User: My target is a glyoxalase-like domain-containing protein: MSEQWSLTVDCARPRELAVFWCLALGYVPAAPPEGFATWEAWQTHFKVPEDEWDDGAFIEDPDGVQPGVSFLKVPEPKVVKNRMHFDIRVGGGRQEPSEMRWPQVQAVVDKLVAAGGTLLRVDESNGTPDHLTMADPEGNEFDVL
The starting antibody Fv is: VH: EVQLLESGGDLIQPGGSLRLSCAASGVTFSDLALSWVRQAPGKGLEWVSIIRNDGSTYYADSVKGRFTISRDNSKNTLYLQMHSLRAEDTAVYYCARLDYYTGLDVWGKGTTVTVSS VL: DIVMTQSPSFLSASVGDRVTITCRASQGISYDLAWYQQKPGKAPKLLIQAALIPASGVPSRFSGSGSGTEFTLTISSLQPEDFATYYCQQYRKTPLTFGQGTKVEIK

Computed backbone of the complex, before any changes:
Amino acid sequence: MSEQWSLTVDCARPRELAVFWCLALGYVPAAPPEGFATWEAWQTHFKVPEDEWDDGAFIEDPDGVQPGVSFLKVPEPKVVKNRMHFDIRVGGGRQEPSEMRWPQVQAVVDKLVAAGGTLLRVDESNGTPDHLTMADPEGNEFDVL
Amino acid sequence: EVQLLESGGDLIQPGGSLRLSCAASGVTFSDLALSWVRQAPGKGLEWVSIIRNDGSTYYADSVKGRFTISRDNSKNTLYLQMHSLRAEDTAVYYCARLDYYTGLDVWGKGTTVTVSS
Amino acid sequence: DIVMTQSPSFLSASVGDRVTITCRASQGISYDLAWYQQKPGKAPKLLIQAALIPASGVPSRFSGSGSGTEFTLTISSLQPEDFATYYCQQYRKTPLTFGQGTKVEIK
């Protein structure tokens, strides 16, 4: 039996970064904790100062299949390459013909660039394009394939 | 599931007063930030007022001093008390929930206020 | 006050067309922008939240893009039921201002 898991991303601007990753993953903002109709009510109940309301953000798979992702404000800037990264699989897998897969990969990358992501490079395997390497708005690298 | 229903719209003469109500169901009412938004015939949406879950209130300049937003948490009801009504206040008035992260995500059906001599 | 300016105010398009509506904020609002759809005689409905994220039940042909001061709503393949007026609105600070609206008509 496997364990349940989730991911927390340490970042400078959790609310803004969470919006980018909702688009990238097809996720939505997480529902407030049970017992609260809104995140505002939760924040007010625990007396969180309003200037800290954006210091955390939570996103979830609307289908309830994939793990949730959380974003947490930290004071330390990113100074080195991220040690973990997402692979976002949009083209149906490497077994699909390149003419079917690559247009879907490119379309997602274009959408993410318009949303504040950065295209860093095309990565090849055996002389053919395999995936695109991107950075999110805070410079965290990830792959689209 | 949150549902909002407005009432109290009427035909009234300029200078008159009117009180609109918005009944909420399906949620702890005191958790909500609730807004009035209006739409004059053939015109766009105009934000009117909001009351937040902490009780703080805010108004559009066009209604400030004439309109008062309030809530009665024991009755799950939002109110808009309108005084010194003008022809330009003629509109459908909507009650809507503001969510801090998503915007105005639940809307009522609206109630019509007509200010005419 | 943060002024929201939509363009165009009116457009006519055929079923199947790609439609693009833009919204500009007079100050930076990050992602705190919503798009609403309003059909004649009906209340507005939330279409896009946080500039980019379709609301629950919204068809995949609707997408939002942009941040800061420039935002776009796109309908990738216009359907007959998309005949409506679309509004952007910022919710970063009061007053919670709307764009003037874009009426979309089918040719």
């Amino acid at each position: 039996m496997s364990e349940q898991w989730s991911l927390t991303v340490d970042c400078a601007r959790p609310r803004e970064l969470a919006v980018f990753w909702c688009l990238a993953l097809g996720y939505v903002p997480a529902a407030p904790p049970e017992g609260f109709a809104t995140w505002e009510a939760w924040q007010t109940h625990f007396k969180v100062p309003e200037d800290e309301w954006d210091d955390g953000a939570f996103i979830e798979d609307p289908d309830g299949v994939q793990p949730g992702v959380s974003f947490l404000k930290v004071p330390e800037p990113k100074v080195v390459k991220n040690r973990m990264h997402f692979d976002i699989r949009v083209g149906g897998g490497r077994q699909e013909p390149s003419e079917m897969r690559w247009p879907q990969v490119q379309a997602v990358v274009d959408k993410l660039v318009a949303a504040g992501g950065t295209l860093l490079r095309v990565d090849e395997s055996n002389g053919t394009p395999d995936h695109l390497t991107m950075a999110d708005p805070e410079g965290n690298e990830f792959d689209v394939l | 599931e949150v549902q909002l229903l407005e009432s109290g719209g009427d035909l009234i003469q300029p200078g008159g007063s009117l009180r609109l109500s918005c009944a909420a169901s399906g949620v702890t009412f005191s958790d909500l930030a609730l807004s009035w938004v209006r739409q004059a015939p053939g015109k766009g949406l105009e934000w009117v007022s909001i009351i937040r879950n902490d009780g703080s209130t805010y108004y559009a300049d066009s209604v400030k001093g004439r309109f008062t937003i309030s809530r009665d948490n024991s009755k799950n009801t939002l109110y808009l008390q309108m005084h010194s009504l003008r022809a330009e206040d003629t509109a459908v008035y909507y009650c809507a929930r503001l969510d801090y992260y998503t915007g105005l995500d639940v809307w009522g059906k609206g109630t019509t206020v007509t200010v005419s001599s | 006050d943060i002024v929201m300016t939509q363009s165009p105010s009116f457009l006519s398009a055929s079923v199947g067309d790609r439609v693009t509506i833009t919204c500009r904020a007079s100050q930076g609002i990050s992602y705190d922008l919503a798009w609403y759809q309003q059909k004649p005689g009906k209340a507005p409905k939330l279409l896009i939240q946080a500039a980019l994220i379709p609301a629950s039940g919204v068809p995949s042909r609707f997408s939002g893009s942009g941040s800061g001061t420039e935002f776009t709503l796109t309908i990738s393949s216009l359907q007959p039921e998309d005949f409506a007026t679309y509004y952007c609105q910022q919710y970063r600070k009061t007053p919670l201002t709307f764009g003037q609206g874009t009426k979309v008509e089918i040719k």
How does it sit?

Expert: All structures and outcomes here are computed predictions, not measurements. HC and LC mark the binder's heavy and light chains, each numbered sequentially.

In CDR-H3, HC Y100 and Y101 lie among target R15, W39, E40, Q43, W53 and D54. HC D31 meets target A37 and T38, HC N53 hydrogen-bonds to target T44, and HC R52 pairs with target E50. LC D32 forms a salt bridge with target R15, while LC S30, Y31, A50, L52 and I53 cover the target's helical E16, V19, C22 and L23.

User: What happens with Y to Q at HC position 101?

Expert: The tyrosine rests against target R15 and W39 and hydrogen-bonds to Q43 and the W53 backbone. The design comes out ahead in the prediction and becomes the parent, the base for further mutations. The glutamine stays against target R15 and bonds to it through its own backbone. HC Y100 trades its hold on the target, losing bonds to R15 and D54 and reaching W39 and Q43, so a slimmer neighbour may let its ring settle better.

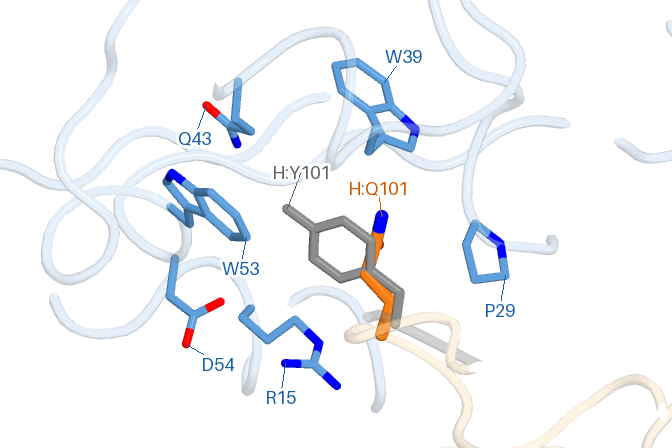
Y to Q at HC 101, with the old side chain gray, the new one orange, and target residues including R15, W39 and Q43 blue. These views use one predicted model apiece and draw its polar contacts as dashes; the text counts only contacts that most of the models share.

User: And S to G at LC position 30?

Expert: The serine hydrogen-bonds to target E16. Predicted binding is about the same, and the parent stays. Glycine hardly reaches E16, which suggests that bond matters little.

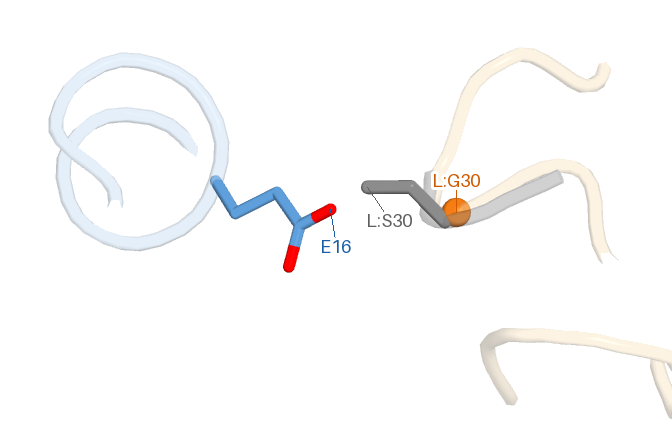
S to G at LC 30, beside target E16.

User: What about A to S at HC 33, D to P at HC 54, Q to Y at HC 101 and D to E at LC 32?

Expert: HC A33 and D54 graze target E40 and T44 respectively, while HC Q101 and LC D32 hold target R15. This design is predicted to bind far worse. The serine bonds to E40, the proline meets T44 and the glutamate keeps the salt bridge, but HC Y100 leaves target W39. The restored tyrosine may undo the earlier rearrangement, though its effect isn't isolated.

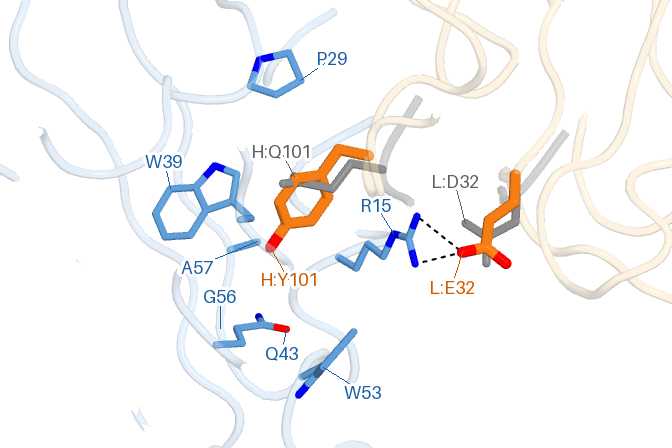
Q to Y at HC 101 and D to E at LC 32, near target R15 and W39.

User: How about A to E at HC 33 with Y to W at HC 100?

Expert: The alanine skims target E40; the tyrosine nestles among target W39, E40 and W53 and bonds to Q43. The design falls far behind in the prediction, with no reliable placement. Repulsion from E40 or crowding by the larger ring could be responsible.

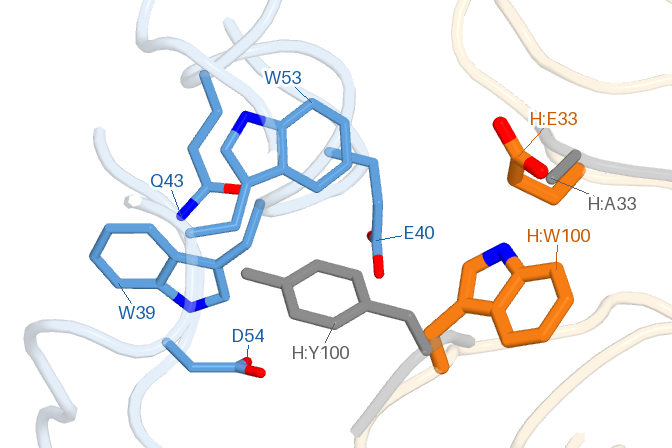
Y to W at HC 100 and A to E at HC 33, with target W39, E40 and W53.

User: S to R at HC 56 with L to Y at HC 98?

Expert: Neither old residue touches the target consistently. The design is predicted to bind better, and both mutations carry forward. The arginine forms a salt bridge with target E50, the tyrosine brushes target E40, and HC D54 settles against target T44. Either added contact or better loop support might explain the gain.

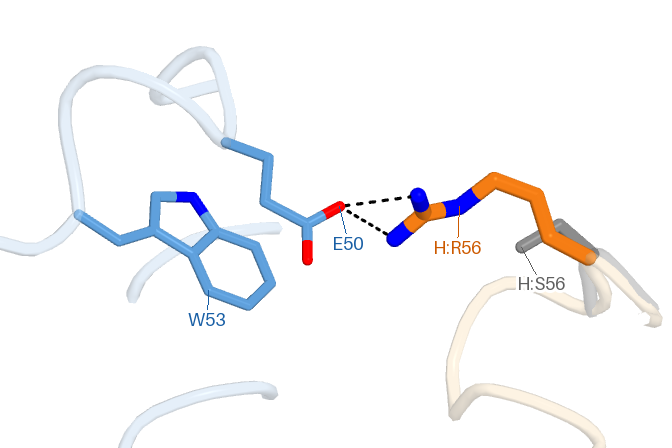
S to R at HC 56, near target E50 and W53.

User: What of R to S at HC 52 and Y to F at HC 98?

Expert: The arginine bridges target E40 and E50, while the tyrosine only brushes E40. This comes out far behind in the prediction. Serine scarcely reaches E40, and phenylalanine makes no lasting contact. Losing the positive charge between those acids is the likelier cause, even though HC R56 picks up E40.

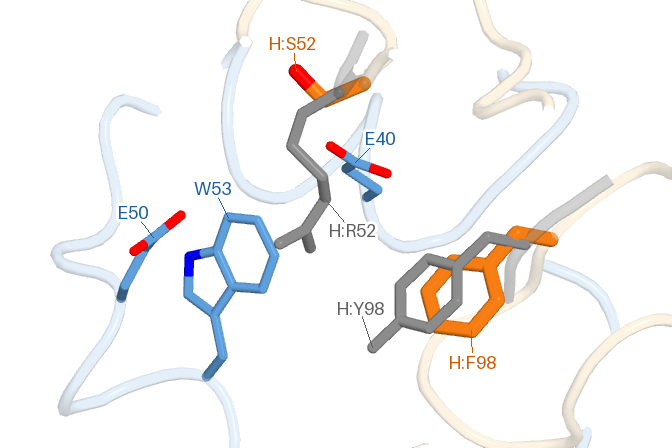
R to S at HC 52 and Y to F at HC 98, with target E40 and E50.

User: And Y to L at HC 98 with Q to Y at HC 101?

Expert: HC Y98 grazes target E40, and the HC Q101 backbone bonds to target R15. Predicted binding is far worse. Leucine still grazes E40, and the new tyrosine lies against target R15 and W39. HC Y100 again loses W39, suggesting that adjacent rings compete for it.

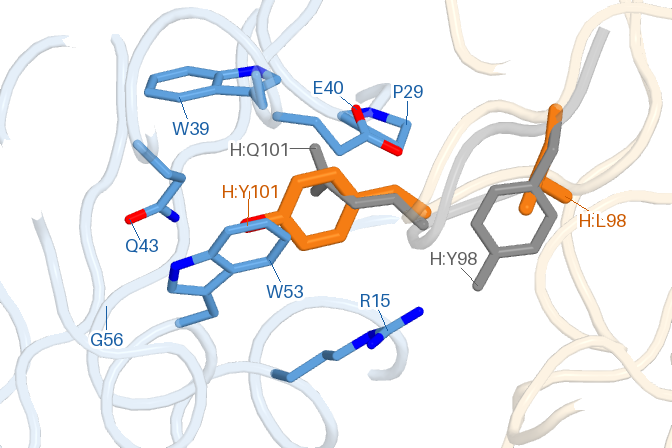
Q to Y at HC 101 and Y to L at HC 98, with target R15, W39 and E40.

User: Consider V to I at HC 27, N to Y at HC 53, Q to D at HC 101 and Q to L at LC 49.

Expert: HC V27 skims target A37, and framework LC Q49 skims target P29. HC N53 bonds to target E40 and T44, and HC Q101 to target R15. The design lands far behind in the prediction. Isoleucine and leucine make closer contact and aspartate pairs with R15, but tyrosine loses the asparagine's hydrogen bonds, and LC R92 nears the like-charged R15. Those costs may outweigh the gains.

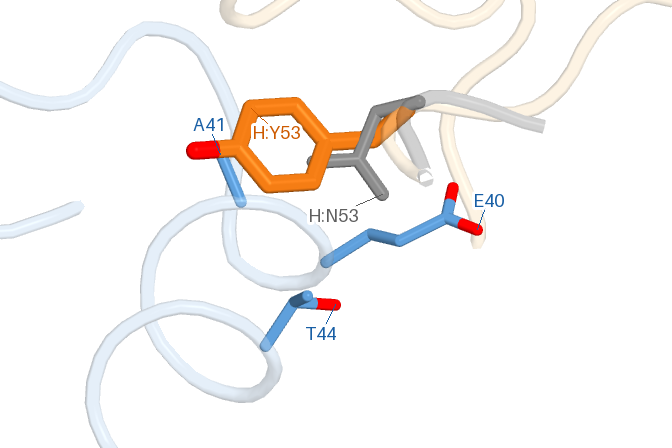
N to Y at HC 53, beside target E40, A41 and T44.

User: What about N to D at HC 53, Y to F at HC 100, L to K at LC 52 and I to V at LC 53?

Expert: The HC pair bonds to target E40, T44 and Q43; the LC pair covers target V19, C22, L23 and A115. The design is predicted to bind far worse and has no dependable pose. An acid beside E40, a lost hydroxyl and a charge on a nonpolar patch are all possible causes.

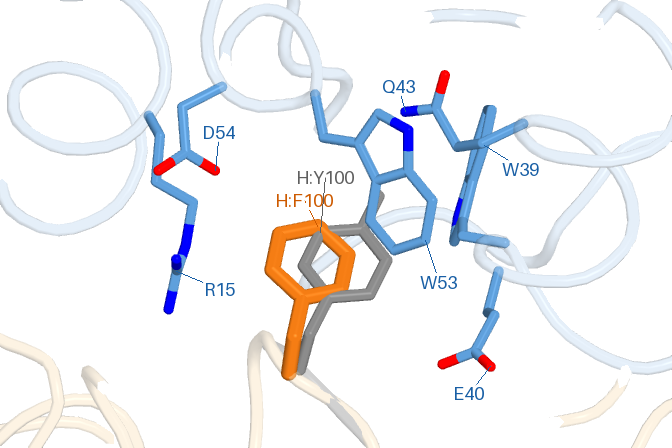
Y to F at HC 100, overlaid on the parent's pose near target W39, Q43 and W53.

User: Q to V at HC 101, plus S to T at LC 30, Y to P at LC 31 and D to S at LC 32?

Expert: HC Q101 and LC D32 engage target R15, LC S30 bonds to target E16, and LC Y31 touches target E16, V19 and A115. This comes out behind in the prediction. On the target, valine meets P29 and W39, threonine E16, and proline R15. Serine offers R15 a hydrogen bond in place of a salt bridge, which may cost something, as may the lost tyrosine contacts.

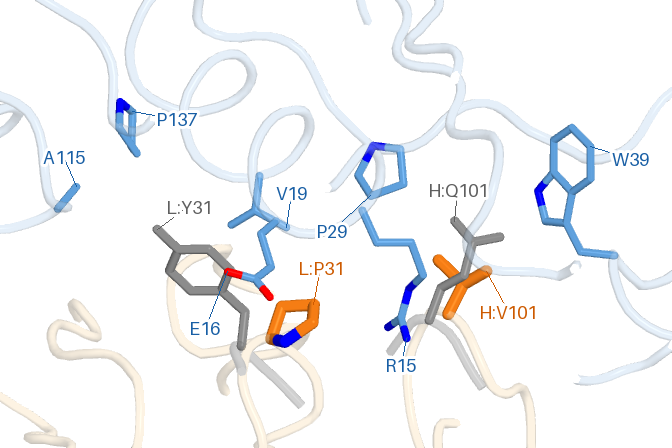
Y to P at LC 31 and Q to V at HC 101, with target R15, E16, V19 and W39.

User: How about N to A at HC 53, Y to L at LC 31, L to W at LC 52 and I to L at LC 53?

Expert: The asparagine bonds to target E40 and T44, and the LC residues span target E16, V19, C22, L23 and A115. The design comes out ahead in the prediction and becomes the parent. Alanine keeps the backbone bond to E40, LC L31 and W52 cover the same residues' side chains as before, and LC L53 extends to target L23 and P29. HC R97 and D99 gain target T38 as HC D31 lets go. Fuller nonpolar coverage plausibly helps, but no single mutation can be credited.

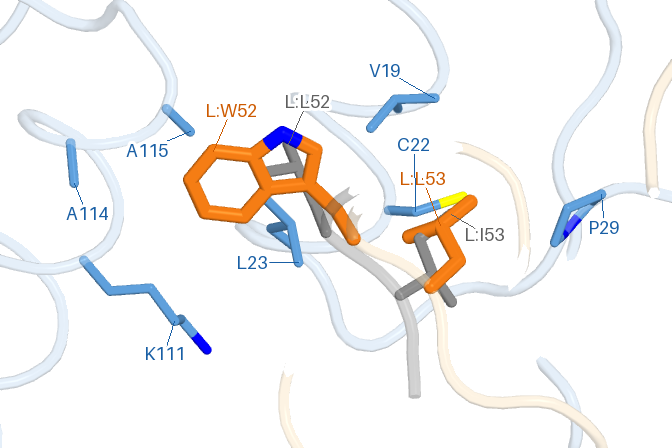
L to W at LC 52 and I to L at LC 53, with target V19, C22, L23 and P29.

User: And S to K at LC 30 with A to D at LC 50?

Expert: The serine bonds to target E16, and the alanine lightly touches target R15 and V19. Predicted binding is far worse, with no trustworthy pose. Burying an acid beside V19 is one possible reason.

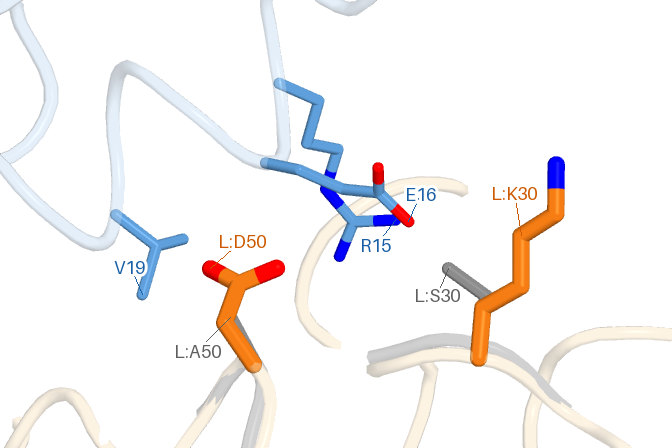
A to D at LC 50 and S to K at LC 30, overlaid on the parent's pose near target R15, E16 and V19.

User: R to T at HC 97 with L to Q at LC 53?

Expert: The arginine leans on target T38, and the leucine on target V19, C22, L23 and P29. The design drops far behind in the prediction. The binder shifts, threonine loses contact and glutamine retains only P29, perhaps because a polar amide suits this greasy patch poorly.

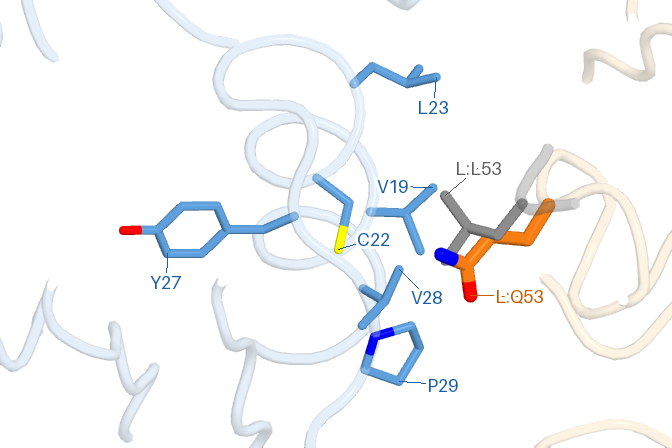
L to Q at LC 53, near target V19, C22, L23 and P29.

User: What about F to G at HC 29, R to S at HC 56, Y to K at HC 100 and D to M at LC 32?

Expert: On the target, the phenylalanine grazes G35, the arginine pairs with E50, the tyrosine sits among W39, E40, Q43 and W53, and the aspartate pairs with R15. The design is predicted to bind far worse. Lysine keeps W53 and bridges to target D54, but glycine and serine lose touch, and methionine hardly meets R15. Losing both the ring and the R15 salt bridge probably contributes.

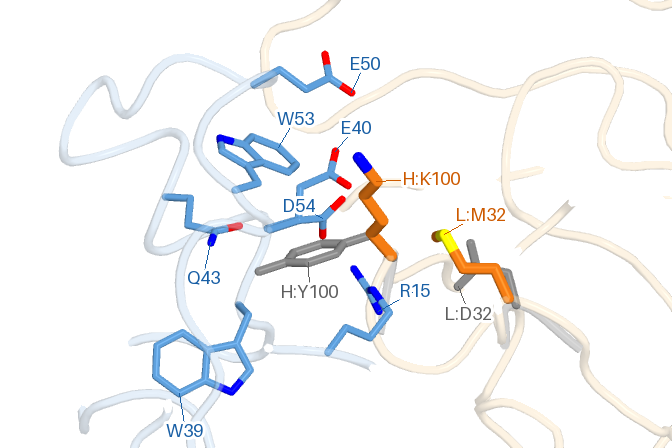
Y to K at HC 100 and D to M at LC 32, with target R15, W53 and D54.

User: Consider L to A at HC 32, Y to I at HC 98, W to T at LC 52 and L to E at LC 53.

Expert: The HC pair skims target A37, T38 and E40; the LC pair covers the patch around target V19 and L23. This comes out far behind in the prediction, and its placement is uncertain. Smaller or charged side chains may leave that patch poorly covered.

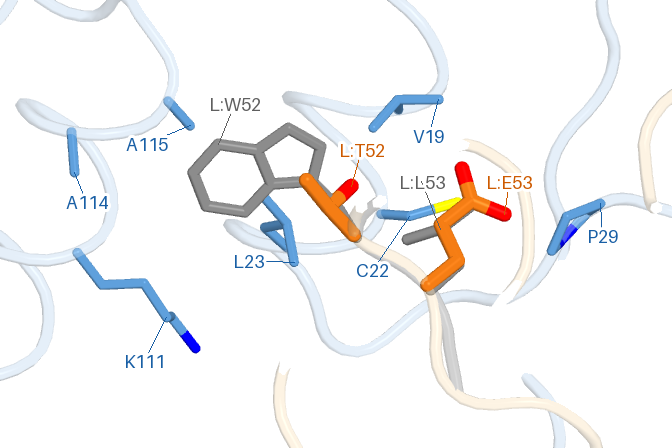
L to E at LC 53 and W to T at LC 52, overlaid on the parent's pose near target V19, L23 and A115.

User: What does R to M at HC position 56 do?

Expert: The arginine forms a salt bridge with target E50. The prediction is essentially level, so the parent stays. Methionine makes no stable contact, while HC S30 gains target F36 and HC Y98 closes on target E40. The bridge therefore looks dispensable.

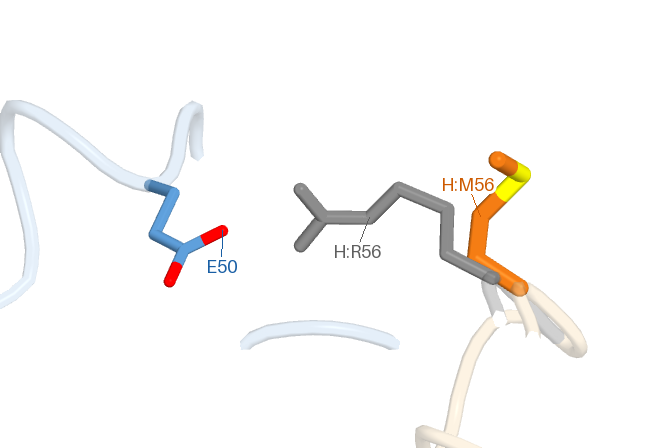
R to M at HC 56, beside target E50.

User: And L to D at LC position 31?

Expert: The leucine lies against target E16 and V19. The design is predicted to bind far worse. Aspartate sits close to the negative E16, and LC Y91 loses its bond to target R15. Repulsion and lost nonpolar contact are the likely reasons.

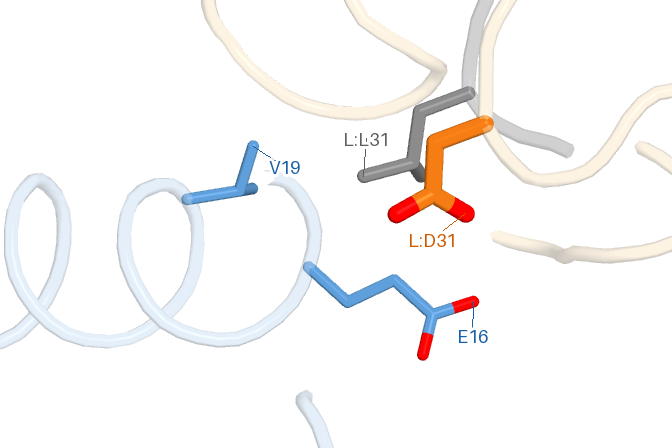
L to D at LC 31, beside target E16 and V19.

User: Which design is best overall, and what does this target want?

Expert: The best is the current parent: VH: EVQLLESGGDLIQPGGSLRLSCAASGVTFSDLALSWVRQAPGKGLEWVSIIRADGRTYYADSVKGRFTISRDNSKNTLYLQMHSLRAEDTAVYYCARYDYQTGLDVWGKGTTVTVSS VL: DIVMTQSPSFLSASVGDRVTITCRASQGISLDLAWYQQKPGKAPKLLIQAAWLPASGVPSRFSGSGSGTEFTLTISSLQPEDFATYYCQQYRKTPLTFGQGTKVEIK

It carries HC A53, R56, Y98 and Q101 with LC L31, W52 and L53. It is predicted to bind far better than the start, with a confidently modelled interface.

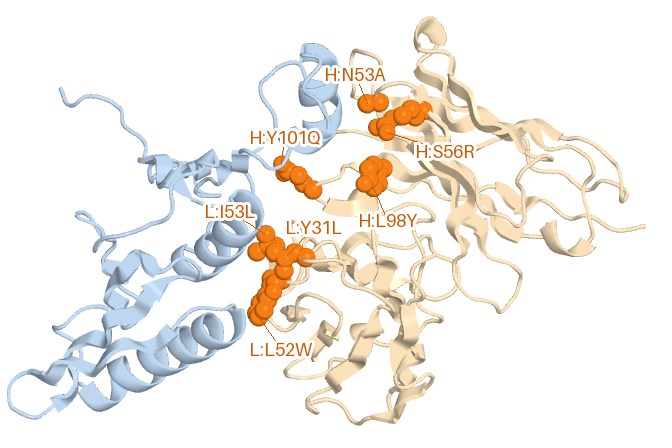
The final complex, target pale blue and binder pale orange, with side chains that differ from the start as orange spheres.

The predictions favor tyrosine at HC 100 against target W39, Q43 and W53, with glutamine rather than another tyrosine at HC 101. They favor complementary charges: arginine at HC 52 for target E40 and E50, and aspartate at LC 32 for target R15. Nonpolar side chains at LC 31, 52 and 53 suit the surface around target V19, while the polar contacts of LC S30 and HC R56 appear optional.

The clearest thing to avoid is an acid at LC 31, beside target E16. Less certainly, since the mutations come in groups, the predictions disfavor replacing HC R52 or Y100 and putting charged or polar side chains at LC 50, 52 or 53.